# Substitutions in a minibinder against Cmr5

The target was the bacterial CRISPR type III-B/RAMP module-associated protein Cmr5.

Target sequence: MTNLDFLSMKTGQAMVEGKGPVKDKENVATKGLGVLLENGPYGLMLYLQTAKSDIAKHYLKELVGLCGEKHVAIYLGKPAPSGQNLKEIAAWLRELAQELERYLFVKGLWEQSLTYARYHAKALDDGGASGASKAQEEGE

Starting minibinder: SARLERRIQREGRRAAREIQREARARGGASLRNVLLELFVRAVDRAGGDRREERFIARSFRVALRLLLAAQ

The predicted pose of the binder on its target:
């Protein structure tokens, strides 16, 4: 359970299990990866918070929540914020950025999580695209 | 303290070498994935000792710095 790949897979799956169109989940993950690579965790946090999207806000919640995992928090030497207060998340990221090893560790976790989220969303979208399906979802 | 810092650096170097060896043994597995796996094992062996957990975390942060510098 406790390796980076597993934590990132679990988080990526949790991102796409939220409400909202699968296409939007894939788009937010793809754009988020671009922002993360170009501007780092702080830039991604701002993008997700200001995107005016429940999907993006859910993604930020899951990404910050990943950093609250016991071993991750011990590695970082700081607890992750428990809420979605922008000021608290920004302060936390600025503190981590004072030590590049912490900041880049978070960047790596978040990059891998968004990559898995994109894969999950694409798999669902491809299934949905091929499932102009004869059977509609029952009960909805 | 200077003594604690030297100990952290020594353990960081040892951890970096172990991470590299294990990644090669796994056919080039991600250094960060191996780092976290070995870190988790070390933390679990500490049995909840917060002082030891902090020492391990500092050591593995040094290890990450060394691994990044080697690329």
């Amino acid at each position: 359970m406790t390796n980076l790949d597993f934590l990132s897979m679990k988080t990526g799956q949790a991102m796409v299990e939220g409400k909202g169109p699968v296409k939007d989940k894939e788009n937010v993950a793809t754009k988020g990866l671009g922002v993360l690579l170009e501007n780092g965790p702080y830039g991604l946090m701002l993008y997700l918070q200001t995107a005016k999207s429940d999907i993006a806000k859910h993604y930020l919640k899951e990404l910050v929540g990943l950093c609250g995992e016991k071993h991750v928090a011990i590695y970082l030497g700081k607890p992750a914020p428990s809420g979605q207060n922008l000021k608290e998340i920004a302060a936390w990221l600025r503190e981590l950025a004072q030590e590049l090893e912490r900041y880049l560790f978070v960047k790596g976790l978040w990059e891998q999580s968004l990559t898995y989220a994109r894969y999950h969303a694409k798999a669902l979208d491809d299934g949905g695209a091929s499932g102009a399906s004869k059977a509609q979802e029952e009960g909805e | 303290s200077a003594r604690l810092e030297r100990r952290i650096q020594r353990e960081g170097r040892r951890a970096a070498r172990e991470i590299q060896r294990e990644a090669r043994a796994r056919g080039g597995a991600s250094l960060r994935n191996v780092l976290l796996e070995l870190f988790v094992r070390a933390v679990d062996r500490a049995g909840g000792d917060r002082r030891e957990e902090r020492f391990i975390a500092r050591s593995f942060r040094v290890a990450l710095r060394l691994l990044l510098a080697a690329q």

All structures and binding changes described here came from computational prediction rather than laboratory measurement.

## E53F/L64K

This mutant changed two residues in the binder's third helix: E53, which lay against target I74, and L64, which touched target E101 and F105. It ranked far lower than the parent, the starting design. No reliable bound arrangement emerged. A charged lysine may have suited the surface near F105 poorly, but neither substitution was tested alone.

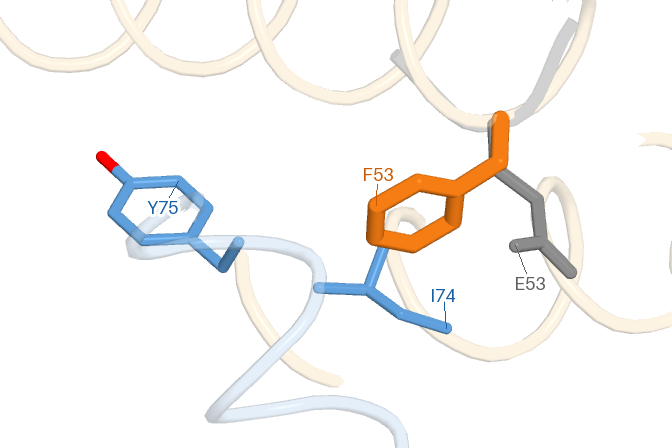
E53F overlaid on the parent's pose near target I74 and Y75, with the old side chain gray, the new one orange and target residues blue. Throughout, dashed lines are the polar contacts of just the one model drawn; the discussion ignores those that don't recur across predictions.

## V40N

V40, in the binder's second helix, rested on target T2 and H71. Asparagine here was predicted to diminish binding sharply. It still reached H71 but lost T2, suggesting that a polar amide was a poor replacement for valine's hydrocarbon surface.

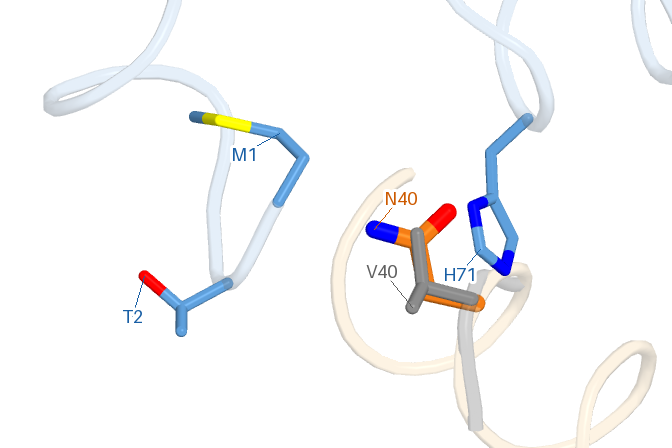
V40N with target M1, T2 and H71.

## V40I

The same valine, against target T2 and H71, was next lengthened to isoleucine. The mutant ranked level with the parent, which was retained. Both contacts survived, so the site apparently accepted an extra carbon without rewarding it.

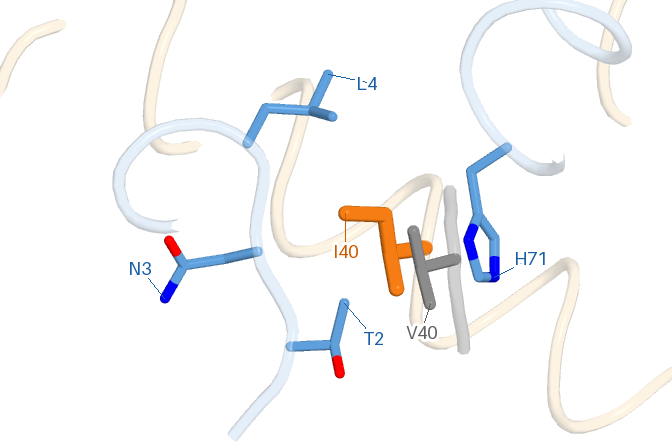
V40I among target T2, N3, L4 and H71.

## N33E

Binder N33, earlier in the second helix, leaned on target L4. Glutamate left predicted binding essentially unchanged and was not adopted. It touched the same leucine, and its charge found no partner.

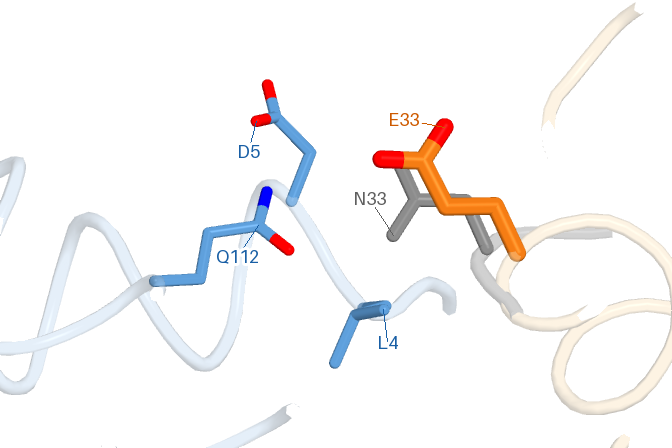
N33E near target L4, D5 and Q112.

## A57F/R61N

In the binder's third helix, A57 sat against target I74 and Y75. Binder R61 hydrogen-bonded to the Y75 backbone, touched Y75 and the like-charged R102, and formed a salt bridge with target E99. The double mutant underperformed badly in silico, and the model could not place it with confidence. Crowding at 57, loss of the arginine's interactions, or both could have been responsible.

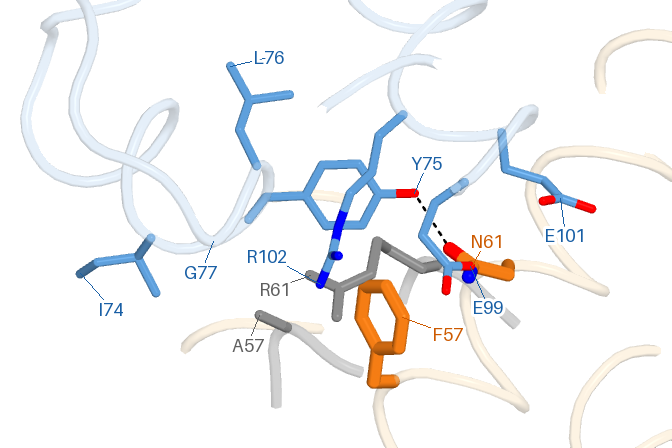
A57F/R61N with target I74, Y75, E99 and R102.

## A57W

Here only binder A57 changed, its methyl group against target I74 and Y75 giving way to tryptophan. The mutant ranked far below the parent. Again there was no dependable complex to inspect, but the large ring probably could not fit where the helix approached the target so closely.

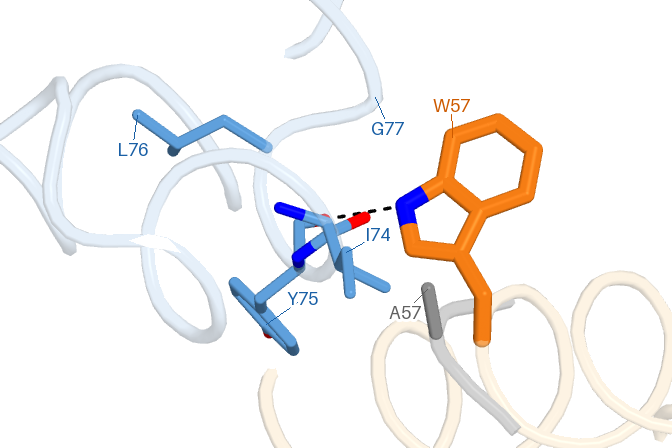
A57W beside target I74, Y75, L76 and G77.

## F39L

F39, in the binder's second helix, contacted target H71, I74 and Y75. Leucine was predicted to boost binding, and this mutant became the parent. L39 kept H71 and Y75 but gave up I74, while binder R32, L35 and E37 gained contacts with target F105, Y75 and N3, respectively. The smaller side chain may have let the whole helix settle more favorably.

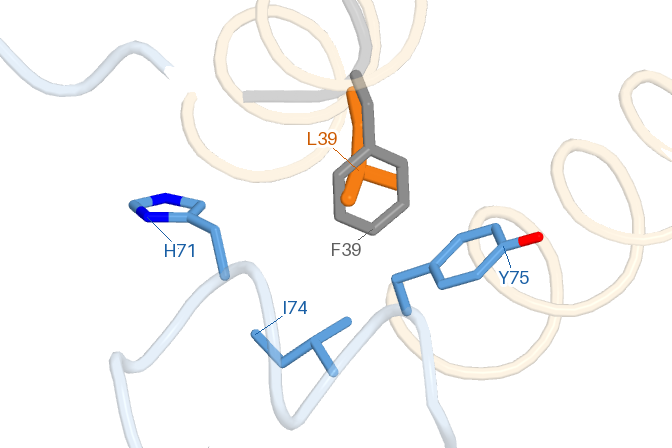
F39L against target H71, I74 and Y75.

## L35M

Binder L35, now touching target Y75, was replaced by methionine. The ranking hardly moved, and leucine stayed. M35 reached target F105 as well as Y75, but binder L36 lost target N3, perhaps offsetting the gain.

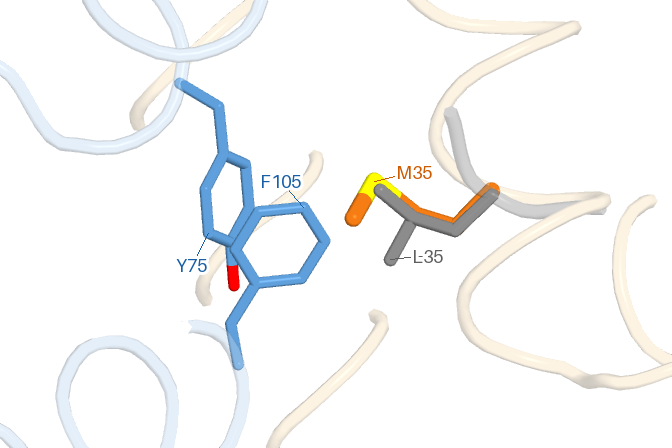
L35M with target Y75 and F105.

## V40D

Aspartate was placed at binder V40, which still lay on target T2 and H71. The mutant ranked much lower. D40 hydrogen-bonded to both residues, but binder D44 lost its hydrogen bond to H71, and binder L36 and E37 lost target N3. As with asparagine, the likely problem was a polar group in a nonpolar contact: the new hydrogen bonds may not have repaid the cost of stripping water from a carboxylate.

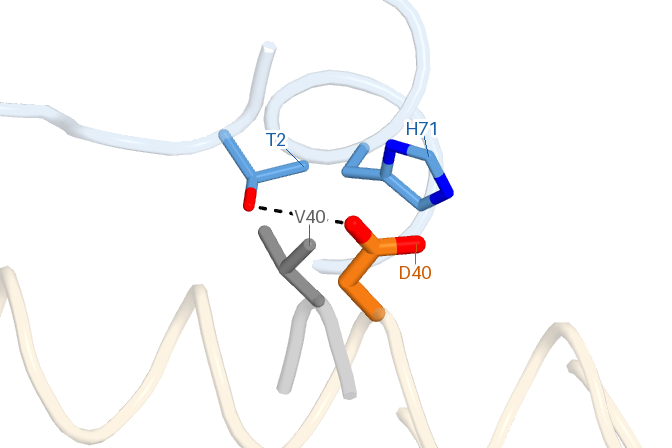
V40D beside target T2 and H71.

## F60M

F60, in the binder's third helix, rested against target Y75. With methionine there, the design performed about like the parent and did not replace it. M60 maintained the contact, indicating that an aromatic ring was not essential.

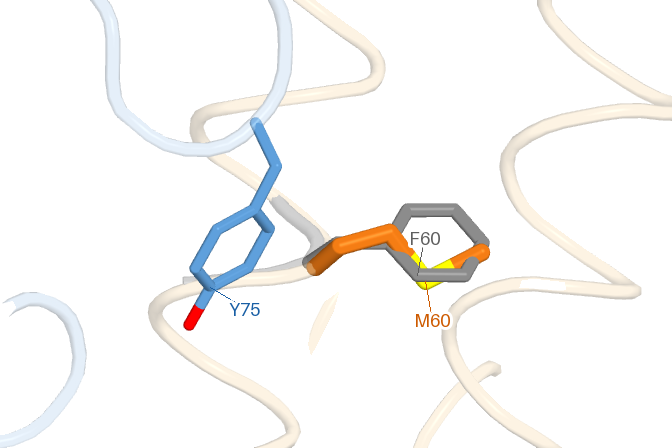
F60M next to target Y75.

## F60L

Leucine then replaced the same phenylalanine against target Y75. This mutant underperformed the parent in silico. L60 still touched Y75, and only the contact between binder E37 and target N3 disappeared, which explained little. Short, branched leucine may have covered the tyrosine less well than phenylalanine or flexible methionine.

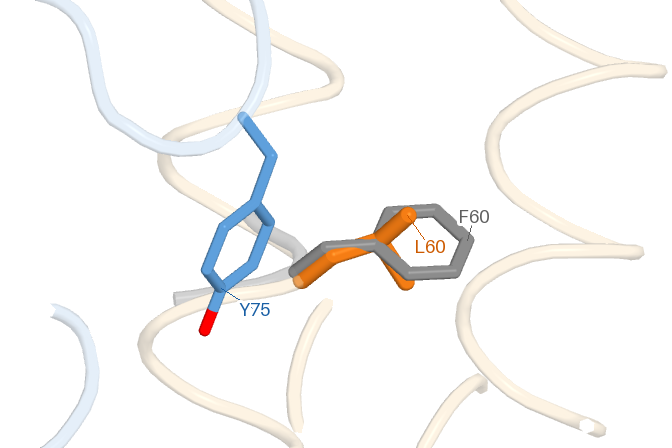
F60L next to target Y75.

## R61S

Binder R61 hydrogen-bonded to the backbone of target Y75, paired with E99 and lay along Y75, E101 and R102. Shortening it to serine was predicted to diminish binding greatly. S61 hydrogen-bonded to target E101 but lost the other partners, and binder L35 and A57 lost Y75 and I74, respectively. Arginine's reach and charge apparently outweighed any repulsion from R102.

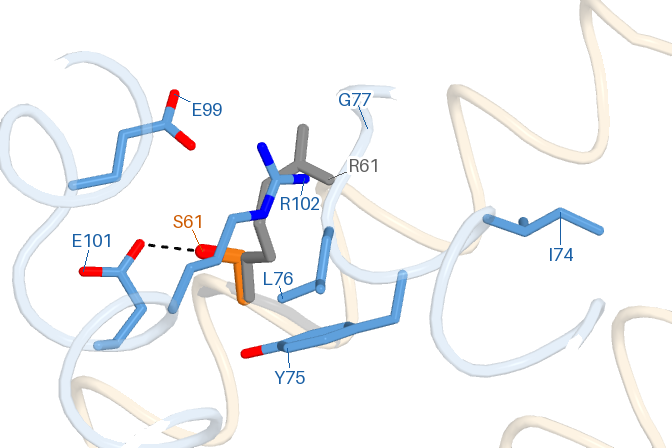
R61S among target Y75, E99, E101 and R102.

## L36I/F60Y

This mutant altered binder L36, which touched target N3, L4 and H71 from the second helix, and binder F60, on target Y75. It ranked about the same as the parent and was set aside. Y60 kept Y75, while I36 kept L4 and exchanged N3 and H71 for T2 and F105. Binder D44 lost its hydrogen bond to H71. The pair was tolerated, although opposing effects could have cancelled.

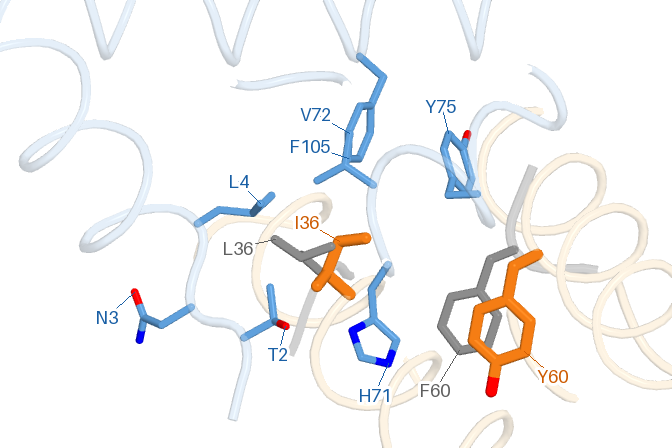
L36I/F60Y with target T2, L4, H71, Y75 and F105.

## L36F

Binder L36, against target N3, L4 and H71, was enlarged to phenylalanine. The mutant outperformed the parent in silico and took its place. F36 retained those contacts and added target T2, L7, V72 and F105, while binder R32 took over from N33 on target L4. The ring probably filled a largely nonpolar hollow that leucine had only partly occupied.

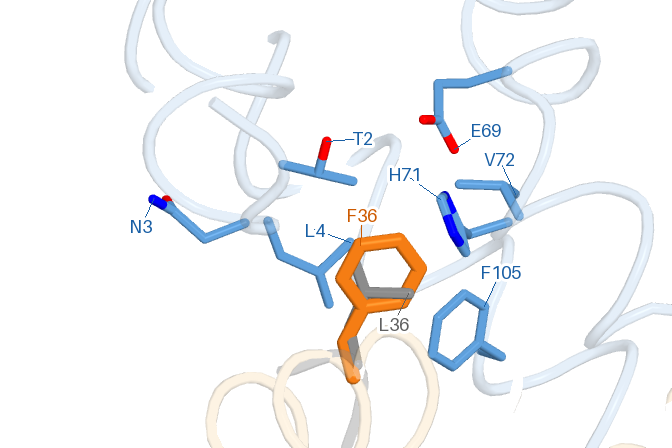
L36F among target T2, N3, L4, H71, V72 and F105.

## A57V

Valine was substituted for binder A57, against target I74 and Y75. It ranked far lower. V57 touched both residues, and binder R61 gained a hydrogen bond to the target L76 backbone, but binder L35 and F60 lost Y75. Even this modest increase in bulk seemed to wedge the surfaces apart, consistent with the larger side chains tried here.

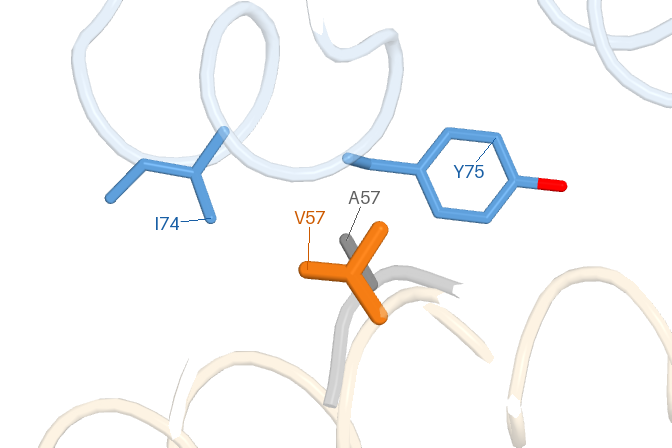
A57V against target I74 and Y75.

## N33R/A57G

Binder N33 by now only grazed target L4, D5 and Q112, while binder A57 still sat on target I74 and Y75. Changing both had little effect on predicted binding, so the parent stood. R33 formed a salt bridge with target D5, binder E53 formed another with target K70, and G57 made only faint contact. Exposed salt bridges often contribute little because water competes for the charges, which may have applied here.

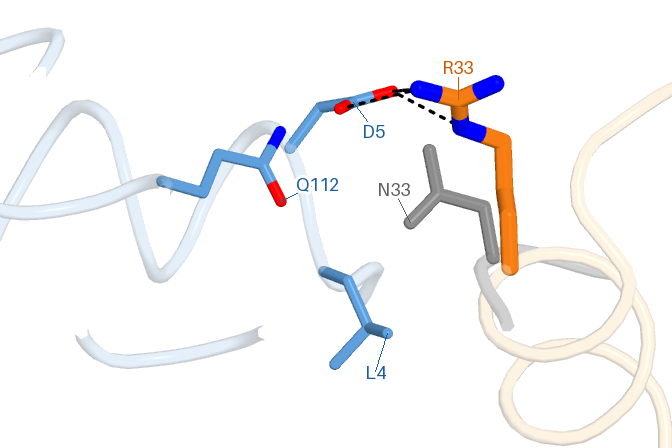
N33R near target L4, D5 and Q112.

## A57G/L64F

Glycine again replaced binder A57, on target I74 and Y75, this time with phenylalanine replacing binder L64, on target E101 and F105. The mutant ranked higher and became the parent. G57 scarcely brushed the target, whereas F64 kept leucine's partners and added target Y75 and L104. Broader hydrophobic contact at 64 and extra clearance at 57 were both plausible contributors, but neither substitution was tested alone.

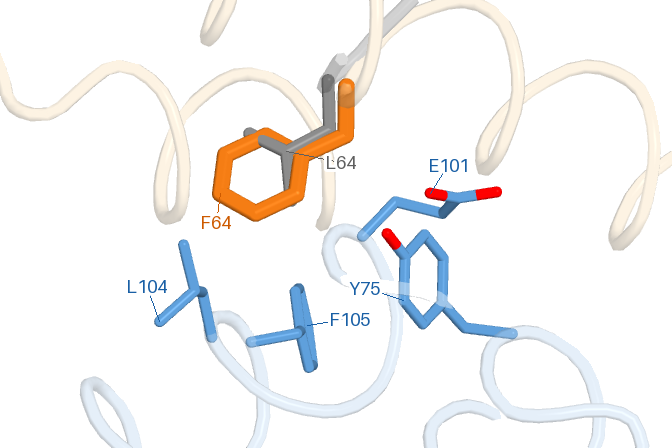
L64F among target Y75, E101, L104 and F105.

## The resulting design

The best design carried L36F/F39L/A57G/L64F. It ranked far above the starting minibinder, and its interface was predicted with confidence.

Final sequence: SARLERRIQREGRRAAREIQREARARGGASLRNVLFELLVRAVDRAGGDRREERFIGRSFRVAFRLLLAAQ

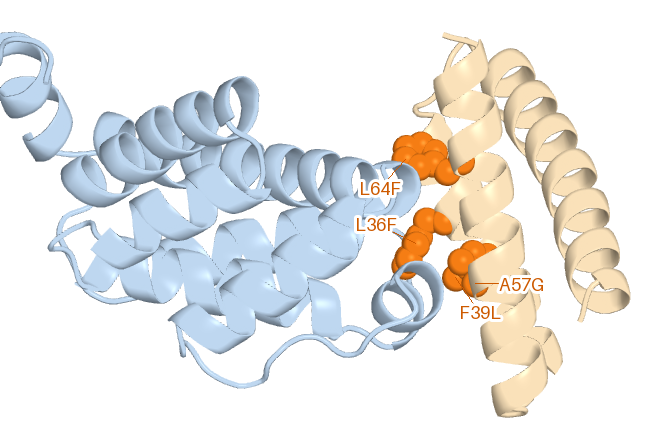
The final complex, with the target pale blue, the binder pale orange and side chains that differ from the start as orange spheres.

## What the predictions favored against Cmr5

The predictions favored two binder helices presenting hydrophobic side chains of well-matched size around target H71 and Y75 and toward L4 and F105. Binder position 36 preferred phenylalanine, which reached target L7 and V72, whereas position 39 preferred leucine to phenylalanine. Phenylalanine at 64, accompanied by glycine at 57, spanned target Y75, L104 and F105. Position 40 suited valine or isoleucine, and position 60 suited phenylalanine or methionine.

Among the binder's polar residues, R61 was worth keeping for its reach and its hydrogen bond to the target Y75 backbone. The final model also had binder R65 paired with target E101 and binder R32 hydrogen-bonded to the target G108 backbone, though neither was varied. Binder positions 33 and 35 tolerated the changes tried without benefit.

The features to avoid in the binder were side chains larger than alanine at 57, polar or charged groups at 40, a short side chain at 61 and, less severely, leucine at 60. New hydrogen bonds did not rescue mutants that disturbed the surrounding fit.